The target is an alcohol dehydrogenase-like N-terminal domain-containing protein, possibly just one domain of it.

Target sequence: MATMKAAVIYEAGGPEVLKLEQRPIPKPEAGWVLIRVKAFGLNRSELFTRQGHSPGVAFPRILGIEATGLVEEAPGGEFAKGDVVATAMGGMGRAFDGGYAKFTCVRAGQIQ

The site is a strand and its surroundings, approached by a 65-residue minibinder.

Starting binder: ENVDSVNILDPEGTVVLVRFKGKEFVFFFDEDEDDNTVLPMTRNGYQIKVIKKSDSIEVEVEKLN

In silico complex, binder last:
């Protein structure tokens, strides 16, 4: 199983709850897109989620509500490998694993 | 260069934190990235470019029209 560097939290807390780990690279199903992350901004909402102030977040969780990068895989055909894309919100970093990782997987419809 | 700071966050030298106008941005290089590889990010009318060099990281900022 291929792995990637990712920042993961297992519980709410201070900055020390962020653990840099090797995690499996996500495998997108049709309608989802795997992005090779090249950059993201840091947002205060990620601080709130780390602190346990974002309702409905299940642990473990990779934080990050935005990312820019290159399409790695899009099995639904919405994008071609190598396309430069950006994505934000749509649940990433809260409802599902977010952009604090070398790869992130999001729904095609939230990609710009 | 007109950024506030540039910091390397990992021992492998692949995670770069740039602070610009009070905002923070993270850039990821691959571990085997070629020299002169450019990672761009556009935000708030500026393009930030982080450039891989053999012994250093360079950062350029360009105002977009």

The binder's third strand pairs with the target's through backbone hydrogen bonds to target Lys38, Phe40 and Leu42, and its fourth strand adds side-chain contacts. All structures and binding effects here are inferred by computation, and none is measured. Mutations are always in the binder, and each variant is built on and compared with the current lead, initially the starting design.

What does Leu17Phe + Glu33Asn do, given that Leu17 grazes target Leu42 and Glu33 forms a salt bridge with target Lys38?

The result is a predicted loss, and the variant cannot be placed reliably on the target. Added bulk or lost charge could be responsible.

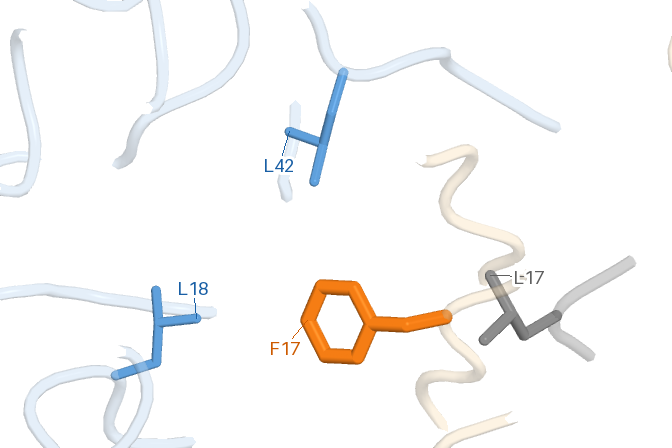
Leu17Phe near target Leu18 and Leu42, with the old side chain gray, the new one orange and target residues blue. Throughout, dashed lines are the polar contacts of just the one model drawn; some don't hold up in repeat predictions, and the text doesn't count them.

Val26 pairs with target Phe40 and rests against it and Leu42, while Glu31 brushes target Lys5. How does Val26Tyr + Glu31Ile fare?

Predicted affinity is lower, and the binding mode is uncertain. Tyrosine may be too large for the space valine fills.

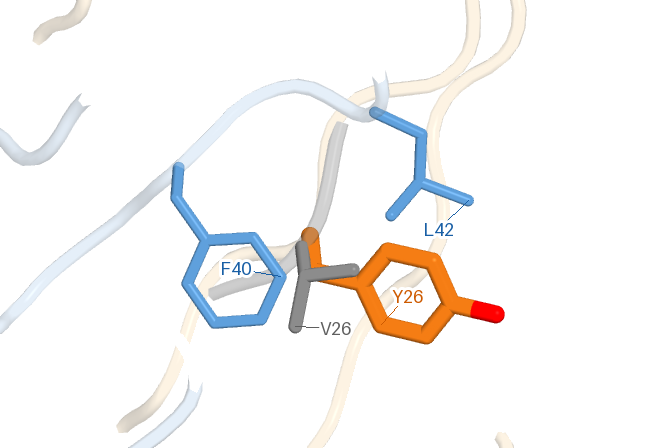
Val26Tyr beside target Phe40 and Leu42.

What about Phe28Leu + Arg43His, when Phe28 contacts target Val37, Lys38, Phe40, Ala101 and Lys102, and Arg43 bridges to target Glu66?

This is a large predicted gain, and the variant becomes the current lead. Leu28 keeps target Val37, Lys38 and Lys102, while His43 makes no lasting contact and binder Phe29 loses a hydrogen bond to target Lys102. Binder Lys23 now bridges to target Glu66 and also engages Gly41 and Asn43. A smaller residue at 28 may seat the strand better, or removing arginine may make room for Lys23.

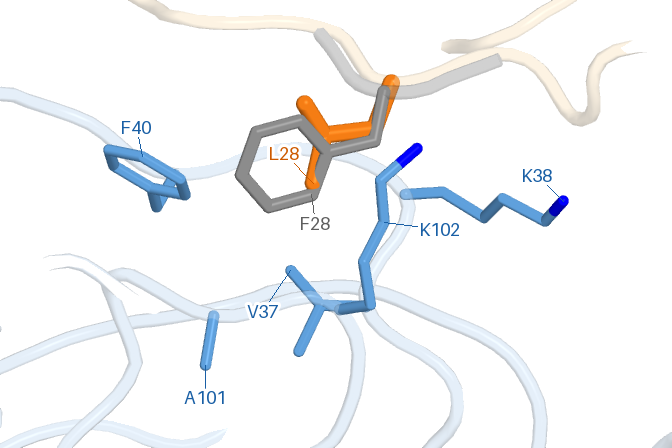
Phe28Leu among target Val37, Lys38, Phe40, Ala101 and Lys102.

With Lys23 holding target Gly41, Asn43 and Glu66, and Phe27 lying on target Ala39, what follows from Lys23Met + Phe27Ser?

The variant is far inferior by the score and has no dependable placement. Methionine cannot replace lysine's polar bonds, and serine offers little nonpolar surface, so both may contribute.

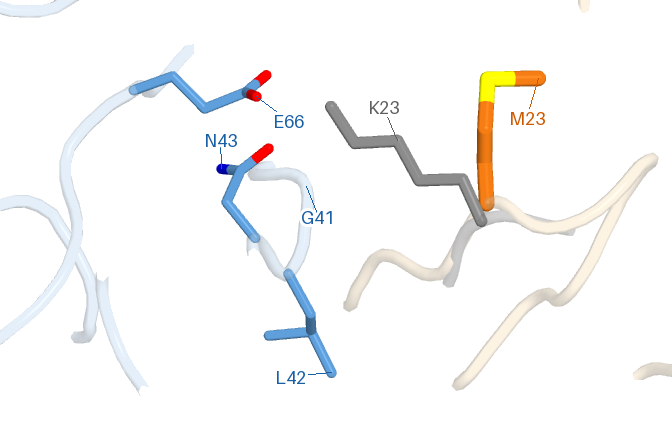
Lys23Met, laid onto the earlier design's pose, near target Gly41, Leu42, Asn43 and Glu66.

On the fourth strand, Leu39 leans on target Lys38 and Pro40 skims target Thr68. What is the effect of Leu39Ile + Pro40Thr?

The pair is expected to enhance affinity, and both mutations are carried forward. Their own contacts are unchanged, but binder Leu28 adds a hydrogen bond to target Lys38. Isoleucine and threonine both favor strands, and proline lacks a backbone NH, so a more regular strand is a plausible cause.

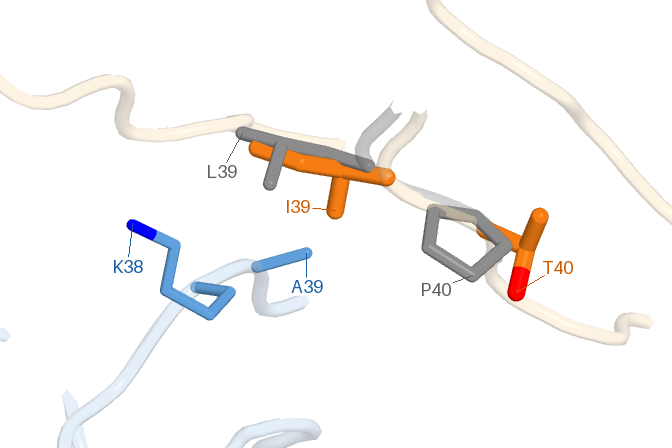
Leu39Ile + Pro40Thr near target Lys38 and Ala39.

How does Lys23Arg + Glu24Arg compare, where Lys23 engages target Gly41, Asn43 and Glu66, and Glu24 pairs with and touches target Leu42?

Predicted affinity is essentially unchanged, so the current lead stays. Arg23 keeps only the hydrogen bond to target Asn43, and Arg24 retains the old contacts. Charge reversal at 24 seems tolerable, perhaps because the pairing uses backbone atoms.

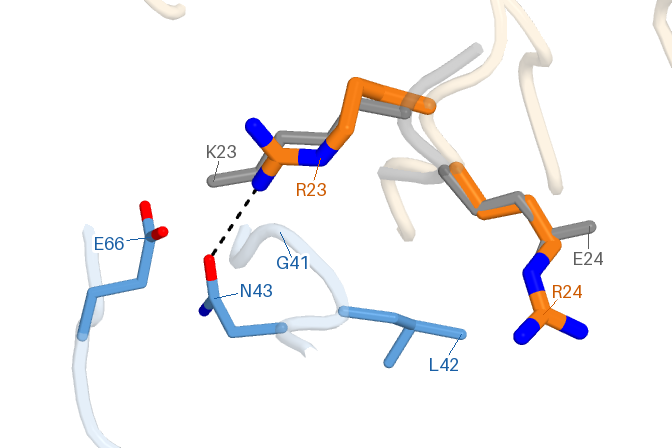
Lys23Arg + Glu24Arg near target Gly41, Leu42, Asn43 and Glu66.

Phe27 covers target Ala39, and Asp30 forms a salt bridge with target Lys38. What happens with Phe27Met + Asp30Gln?

A large predicted loss follows, with no trustworthy arrangement of the complex. Flexible methionine may substitute poorly for a flat ring, and glutamine lacks the charge that attracts lysine.

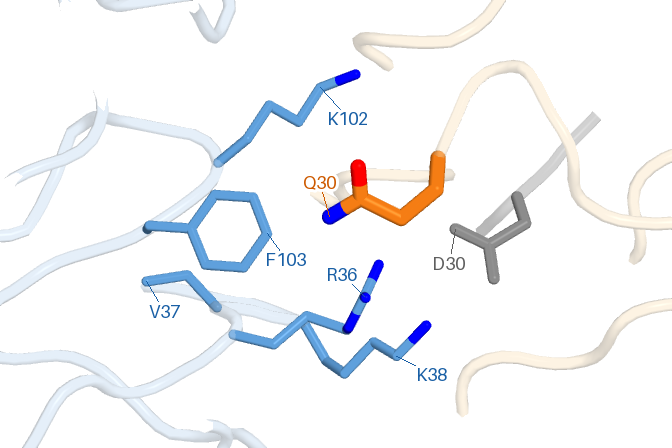
Asp30Gln near target Arg36, Val37, Lys38, Lys102 and Phe103.

And Phe27Met + Leu28Glu + Glu33Arg, which alters Phe27 over target Ala39, Leu28 against target Val37 and Lys38, and the Glu33 bridge to target Lys38?

Predicted affinity is much lower, and the binder's position is unresolved. Besides losing the ring, the variant probably puts a charge into a nonpolar spot and a repelling arginine near target Lys38.

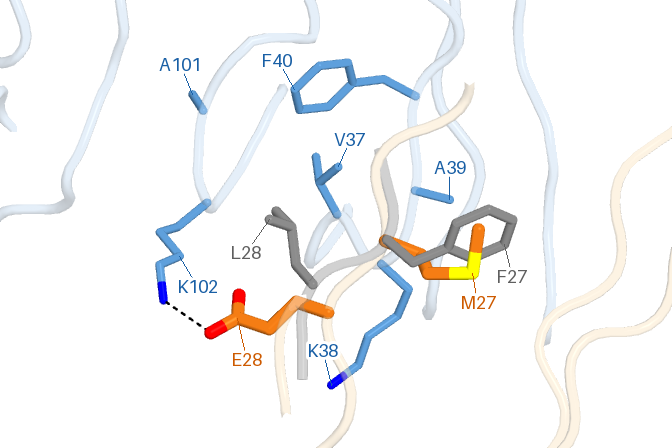
Leu28Glu + Phe27Met near target Val37, Lys38, Ala39 and Phe40.

Lys23 reaches target Gly41, Asn43 and Glu66, and Val26 sits against target Phe40 and Leu42. Where does Lys23Met + Val26Ile land?

It is expected to reduce affinity sharply. Ile26 preserves valine's contacts, whereas Met23 holds nothing steadily. That points toward the missing polar group at 23, though isoleucine could share the cost.

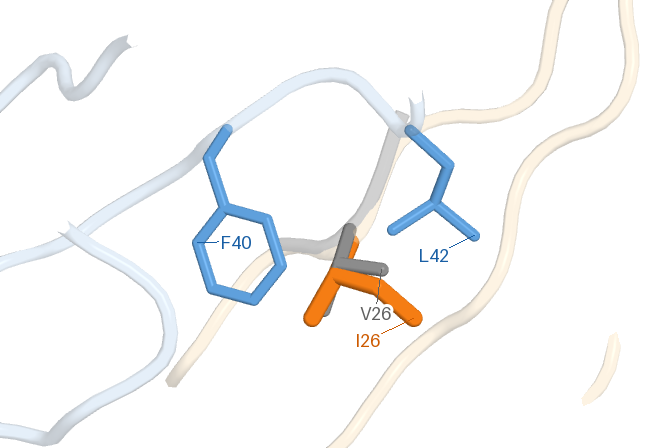
Val26Ile beside target Phe40 and Leu42.

What comes of Val26Ile + Leu28Val, with Val26 touching target Phe40 and Leu42, and Leu28 touching target Val37 and Lys38?

This variant is inferior by the score. Ile26 keeps the same partners. Val28 stays paired with target Lys38 and touches Lys102, but gives up the extra hydrogen bond and leucine's packing against Val37 and Lys38. Valine may be too short.

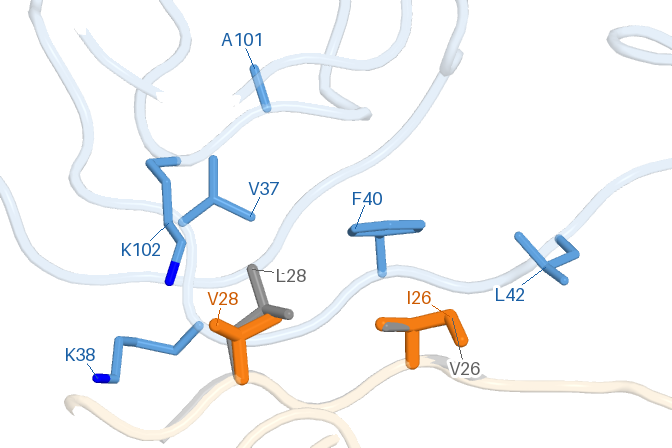
Val26Ile + Leu28Val near target Val37, Lys38, Phe40, Leu42 and Lys102.

Phe29 only grazes target Lys38 and Lys102. What if it changes along with those same two residues, in Val26Ile + Leu28Val + Phe29Met?

Predicted affinity is lower than the current lead's. Ile26 keeps its contacts, and Met29 makes none that last. Val28 retains both hydrogen bonds to target Lys38 yet still misses Val37, suggesting that these bonds cannot replace side-chain fit.

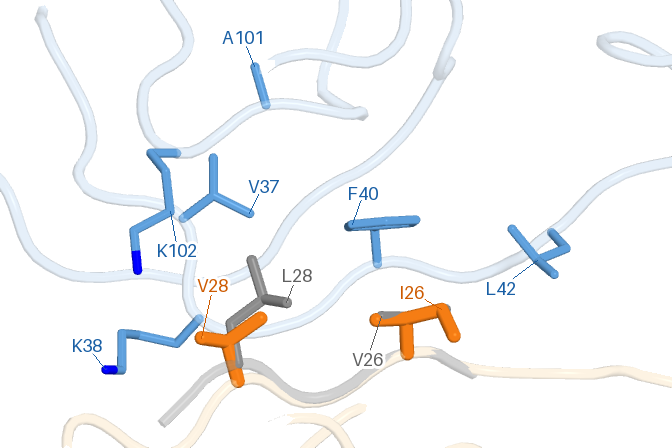
Val26Ile + Leu28Val near target Val37, Lys38, Phe40 and Leu42.

How does Leu17Glu + Lys23Arg + Val26Ala perform, when Leu17 brushes target Leu42, Lys23 engages target Gly41, Asn43 and Glu66, and Val26 touches target Phe40 and Leu42?

It brings a predicted loss. Glu17 and Ala26 both miss target Leu42, and Arg23 hydrogen-bonds to target Leu42 and Asn43 without the salt bridge. Binder Leu28 trades a hydrogen bond for contact with target Lys102, and binder Asp10 and Glu12 bridge to target Lys5. Thinner nonpolar cover of target Leu42 may outweigh these additions.

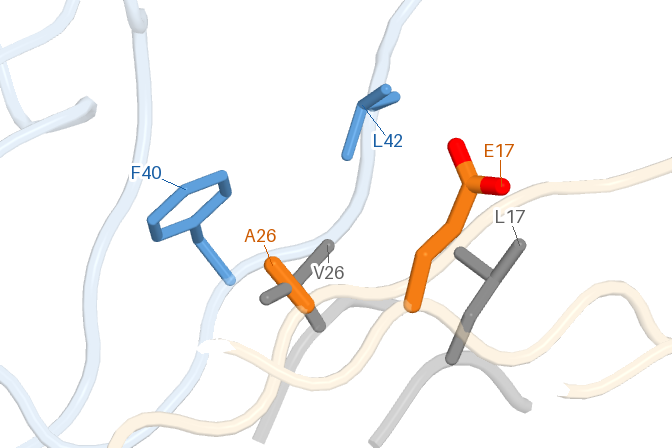
Val26Ala + Leu17Glu near target Phe40 and Leu42.

Phe25 lies over target Gly41, and Leu28 against target Val37 and Lys38. What does Phe25Lys + Leu28His yield?

The variant is much inferior by the score, with no convincing binding mode. Glycine leaves a flat surface that probably suits a ring better than lysine, and histidine may be too polar at 28.

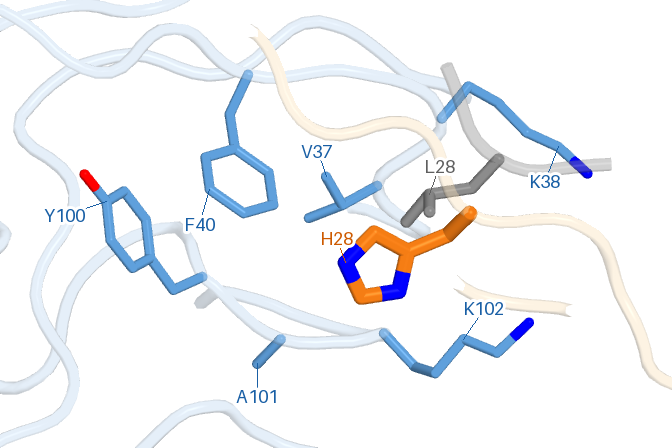
Leu28His near target Val37, Lys38, Phe40 and Lys102.

Both Leu28 and Ile39 contact target Lys38, and Leu28 also meets target Val37. How does Leu28Tyr + Ile39Arg do?

The predicted loss is large. Tyr28 touches target Lys38 and Phe40 but not Val37, and Arg39 brings its positive charge close to target Lys38. Binder Glu33 loses its salt bridge, and binder Val26 slips off target Leu42. Repulsion and crowding are likely contributors.

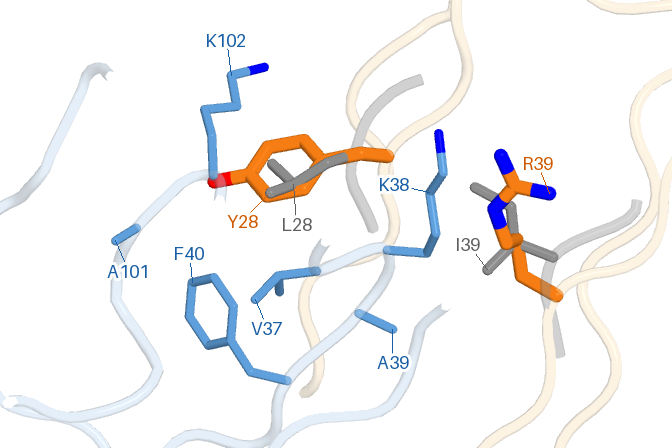
Leu28Tyr + Ile39Arg near target Val37, Lys38, Ala39 and Phe40.

Glu24 pairs with target Leu42, and Phe27 rests on target Ala39. What is the verdict on Glu24Phe + Phe27Asp?

The combination is expected to reduce affinity greatly, and no reliable complex emerges. Since 24 has accepted a very different residue, suspicion falls more on aspartate facing the target's nonpolar alanine.

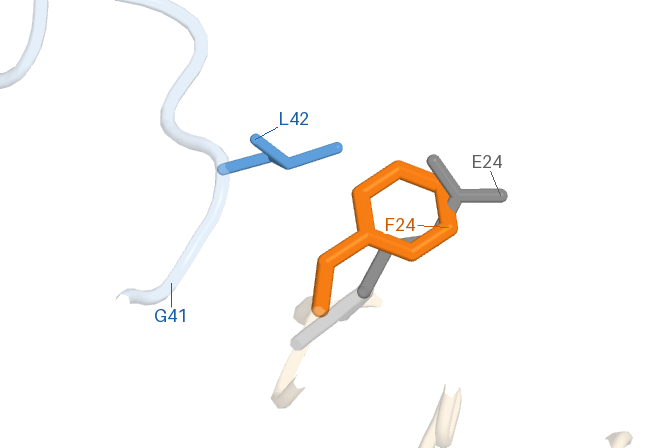
Glu24Phe, laid onto the earlier design's pose, near target Gly41 and Leu42.

What about Lys23Arg + Phe29Arg, given Lys23's hold on target Gly41, Asn43 and Glu66, and Phe29's light touch on target Lys38 and Lys102?

Predicted affinity is lower. Arg23 keeps target Asn43 and Glu66 but not Gly41, Arg29 skims target Lys102, and binder Leu28 adds target Phe40. The contacts explain little, although extra positive charge near the target's lysines may be unfavorable.

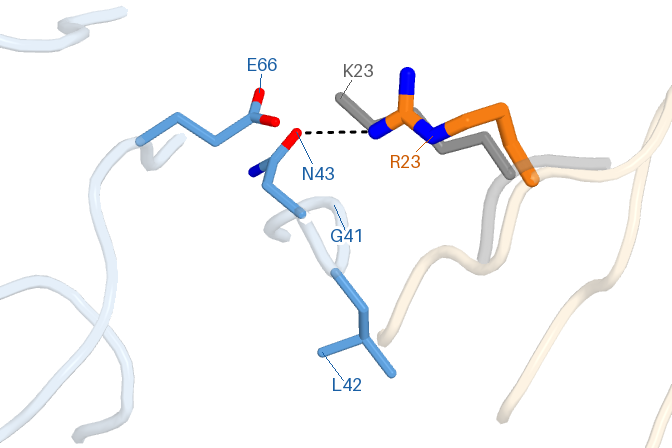
Lys23Arg near target Gly41, Leu42, Asn43 and Glu66.

Val26 meets target Phe40 and Leu42, and Ile39 meets target Lys38. What results from Val26Leu + Ile39Trp?

By the score, the variant is inferior. Trp39 spans target Lys38 and Leu70, and binder Thr40 gains a hydrogen bond to target Thr68. However, Leu26 loses target Leu42, and binder Leu28 loses its extra hydrogen bond. Leucine's shape may fit position 26 less well than valine's.

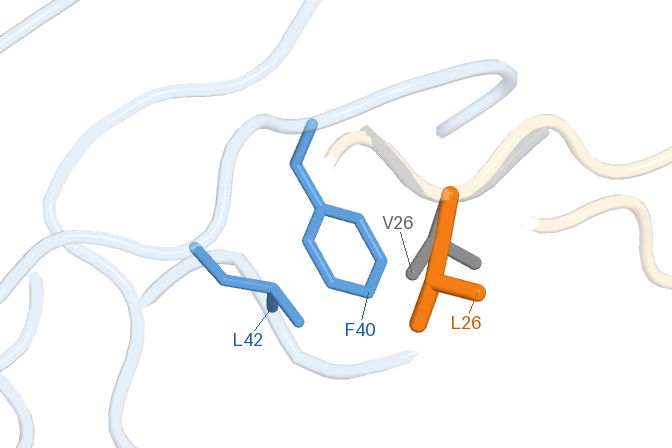
Val26Leu beside target Phe40 and Leu42.

How does Phe27Lys + Leu28Gln fare, with Phe27 on target Ala39 and Leu28 on target Val37 and Lys38?

Predicted affinity is far lower, and the docking is uncertain. Two polar side chains probably cannot replace the nonpolar packing along the paired strand.

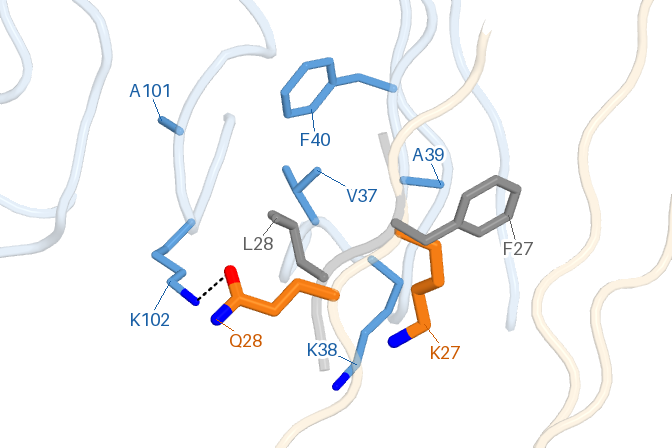
Leu28Gln + Phe27Lys near target Val37, Lys38, Ala39 and Phe40.

Asn7 has no lasting target contact, Glu33 bridges to target Lys38, and Ile39 leans on that same lysine. What does Asn7Arg + Glu33Asp + Ile39Trp do?

It gives a predicted gain and becomes the current lead. Neither Arg7 nor Asp33 holds the target, and binder Leu28 loses its extra hydrogen bond. Trp39 covers target Lys38 and Leu70, binder Thr40 hydrogen-bonds to target Thr68, and binder Met41 reaches target Glu66. With Val26 intact, broader fourth-strand contact may pay off, though tryptophan's share is not isolated.

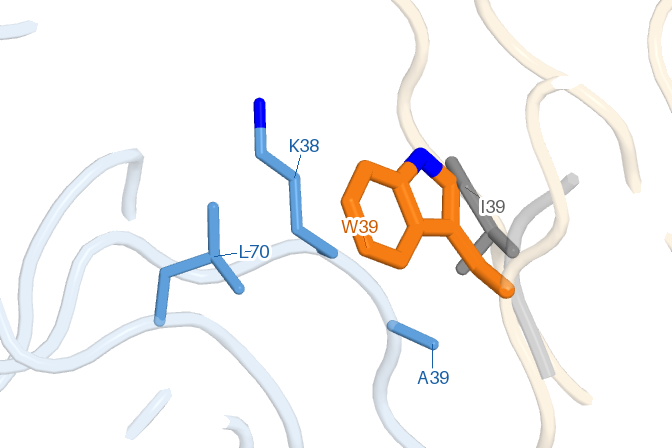
Ile39Trp beside target Lys38, Ala39 and Leu70.

This variant is the best overall, far superior to the start by the score and with a confidently predicted interface. It carries Asn7Arg + Phe28Leu + Glu33Asp + Leu39Trp + Pro40Thr + Arg43His.

Final binder: ENVDSVRILDPEGTVVLVRFKGKEFVFLFDEDDDDNTVWTMTHNGYQIKVIKKSDSIEVEVEKLN

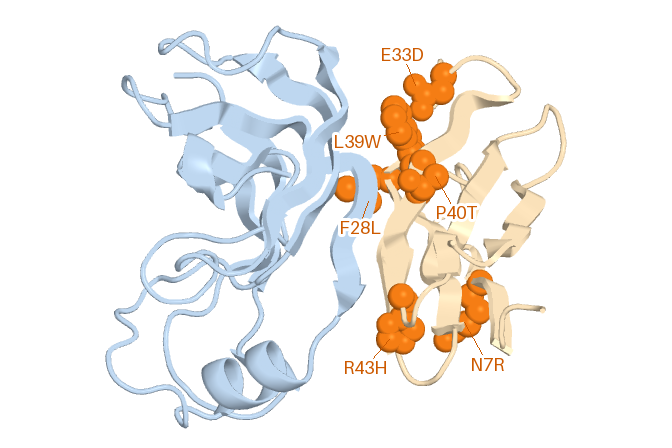
The whole final complex, with the target pale blue, the binder pale orange and side chains that differ from the start as orange spheres.

What does this target want from a binder?

The predictions favor a strand whose positions 24, 26 and 28 pair with the backbone of target Leu42, Phe40 and Lys38. Along it, they favor phenylalanines at 25 and 27 over target Gly41 and Ala39, valine at 26 against target Phe40 and Leu42, and leucine at 28 against target Val37 and Lys38. At one end, position 23 suits lysine, or possibly arginine, near target Asn43 and Glu66. At the other, Asp30 complements target Lys38, while the salt bridge from 33 appears dispensable. On the neighboring strand, they favor a nonpolar residue at 39, which can be as large as tryptophan, with threonine at 40 and methionine at 41 extending the interface to target Thr68 and Glu66.

The predictions disfavor methionine at 23, polar or charged residues at 28, and added positive charge near target Lys38. Every variant replacing Val26 is a predicted loss, and every one replacing Phe27 a large one. Because mutations always come in groups, these preferences are inferences from recurring patterns.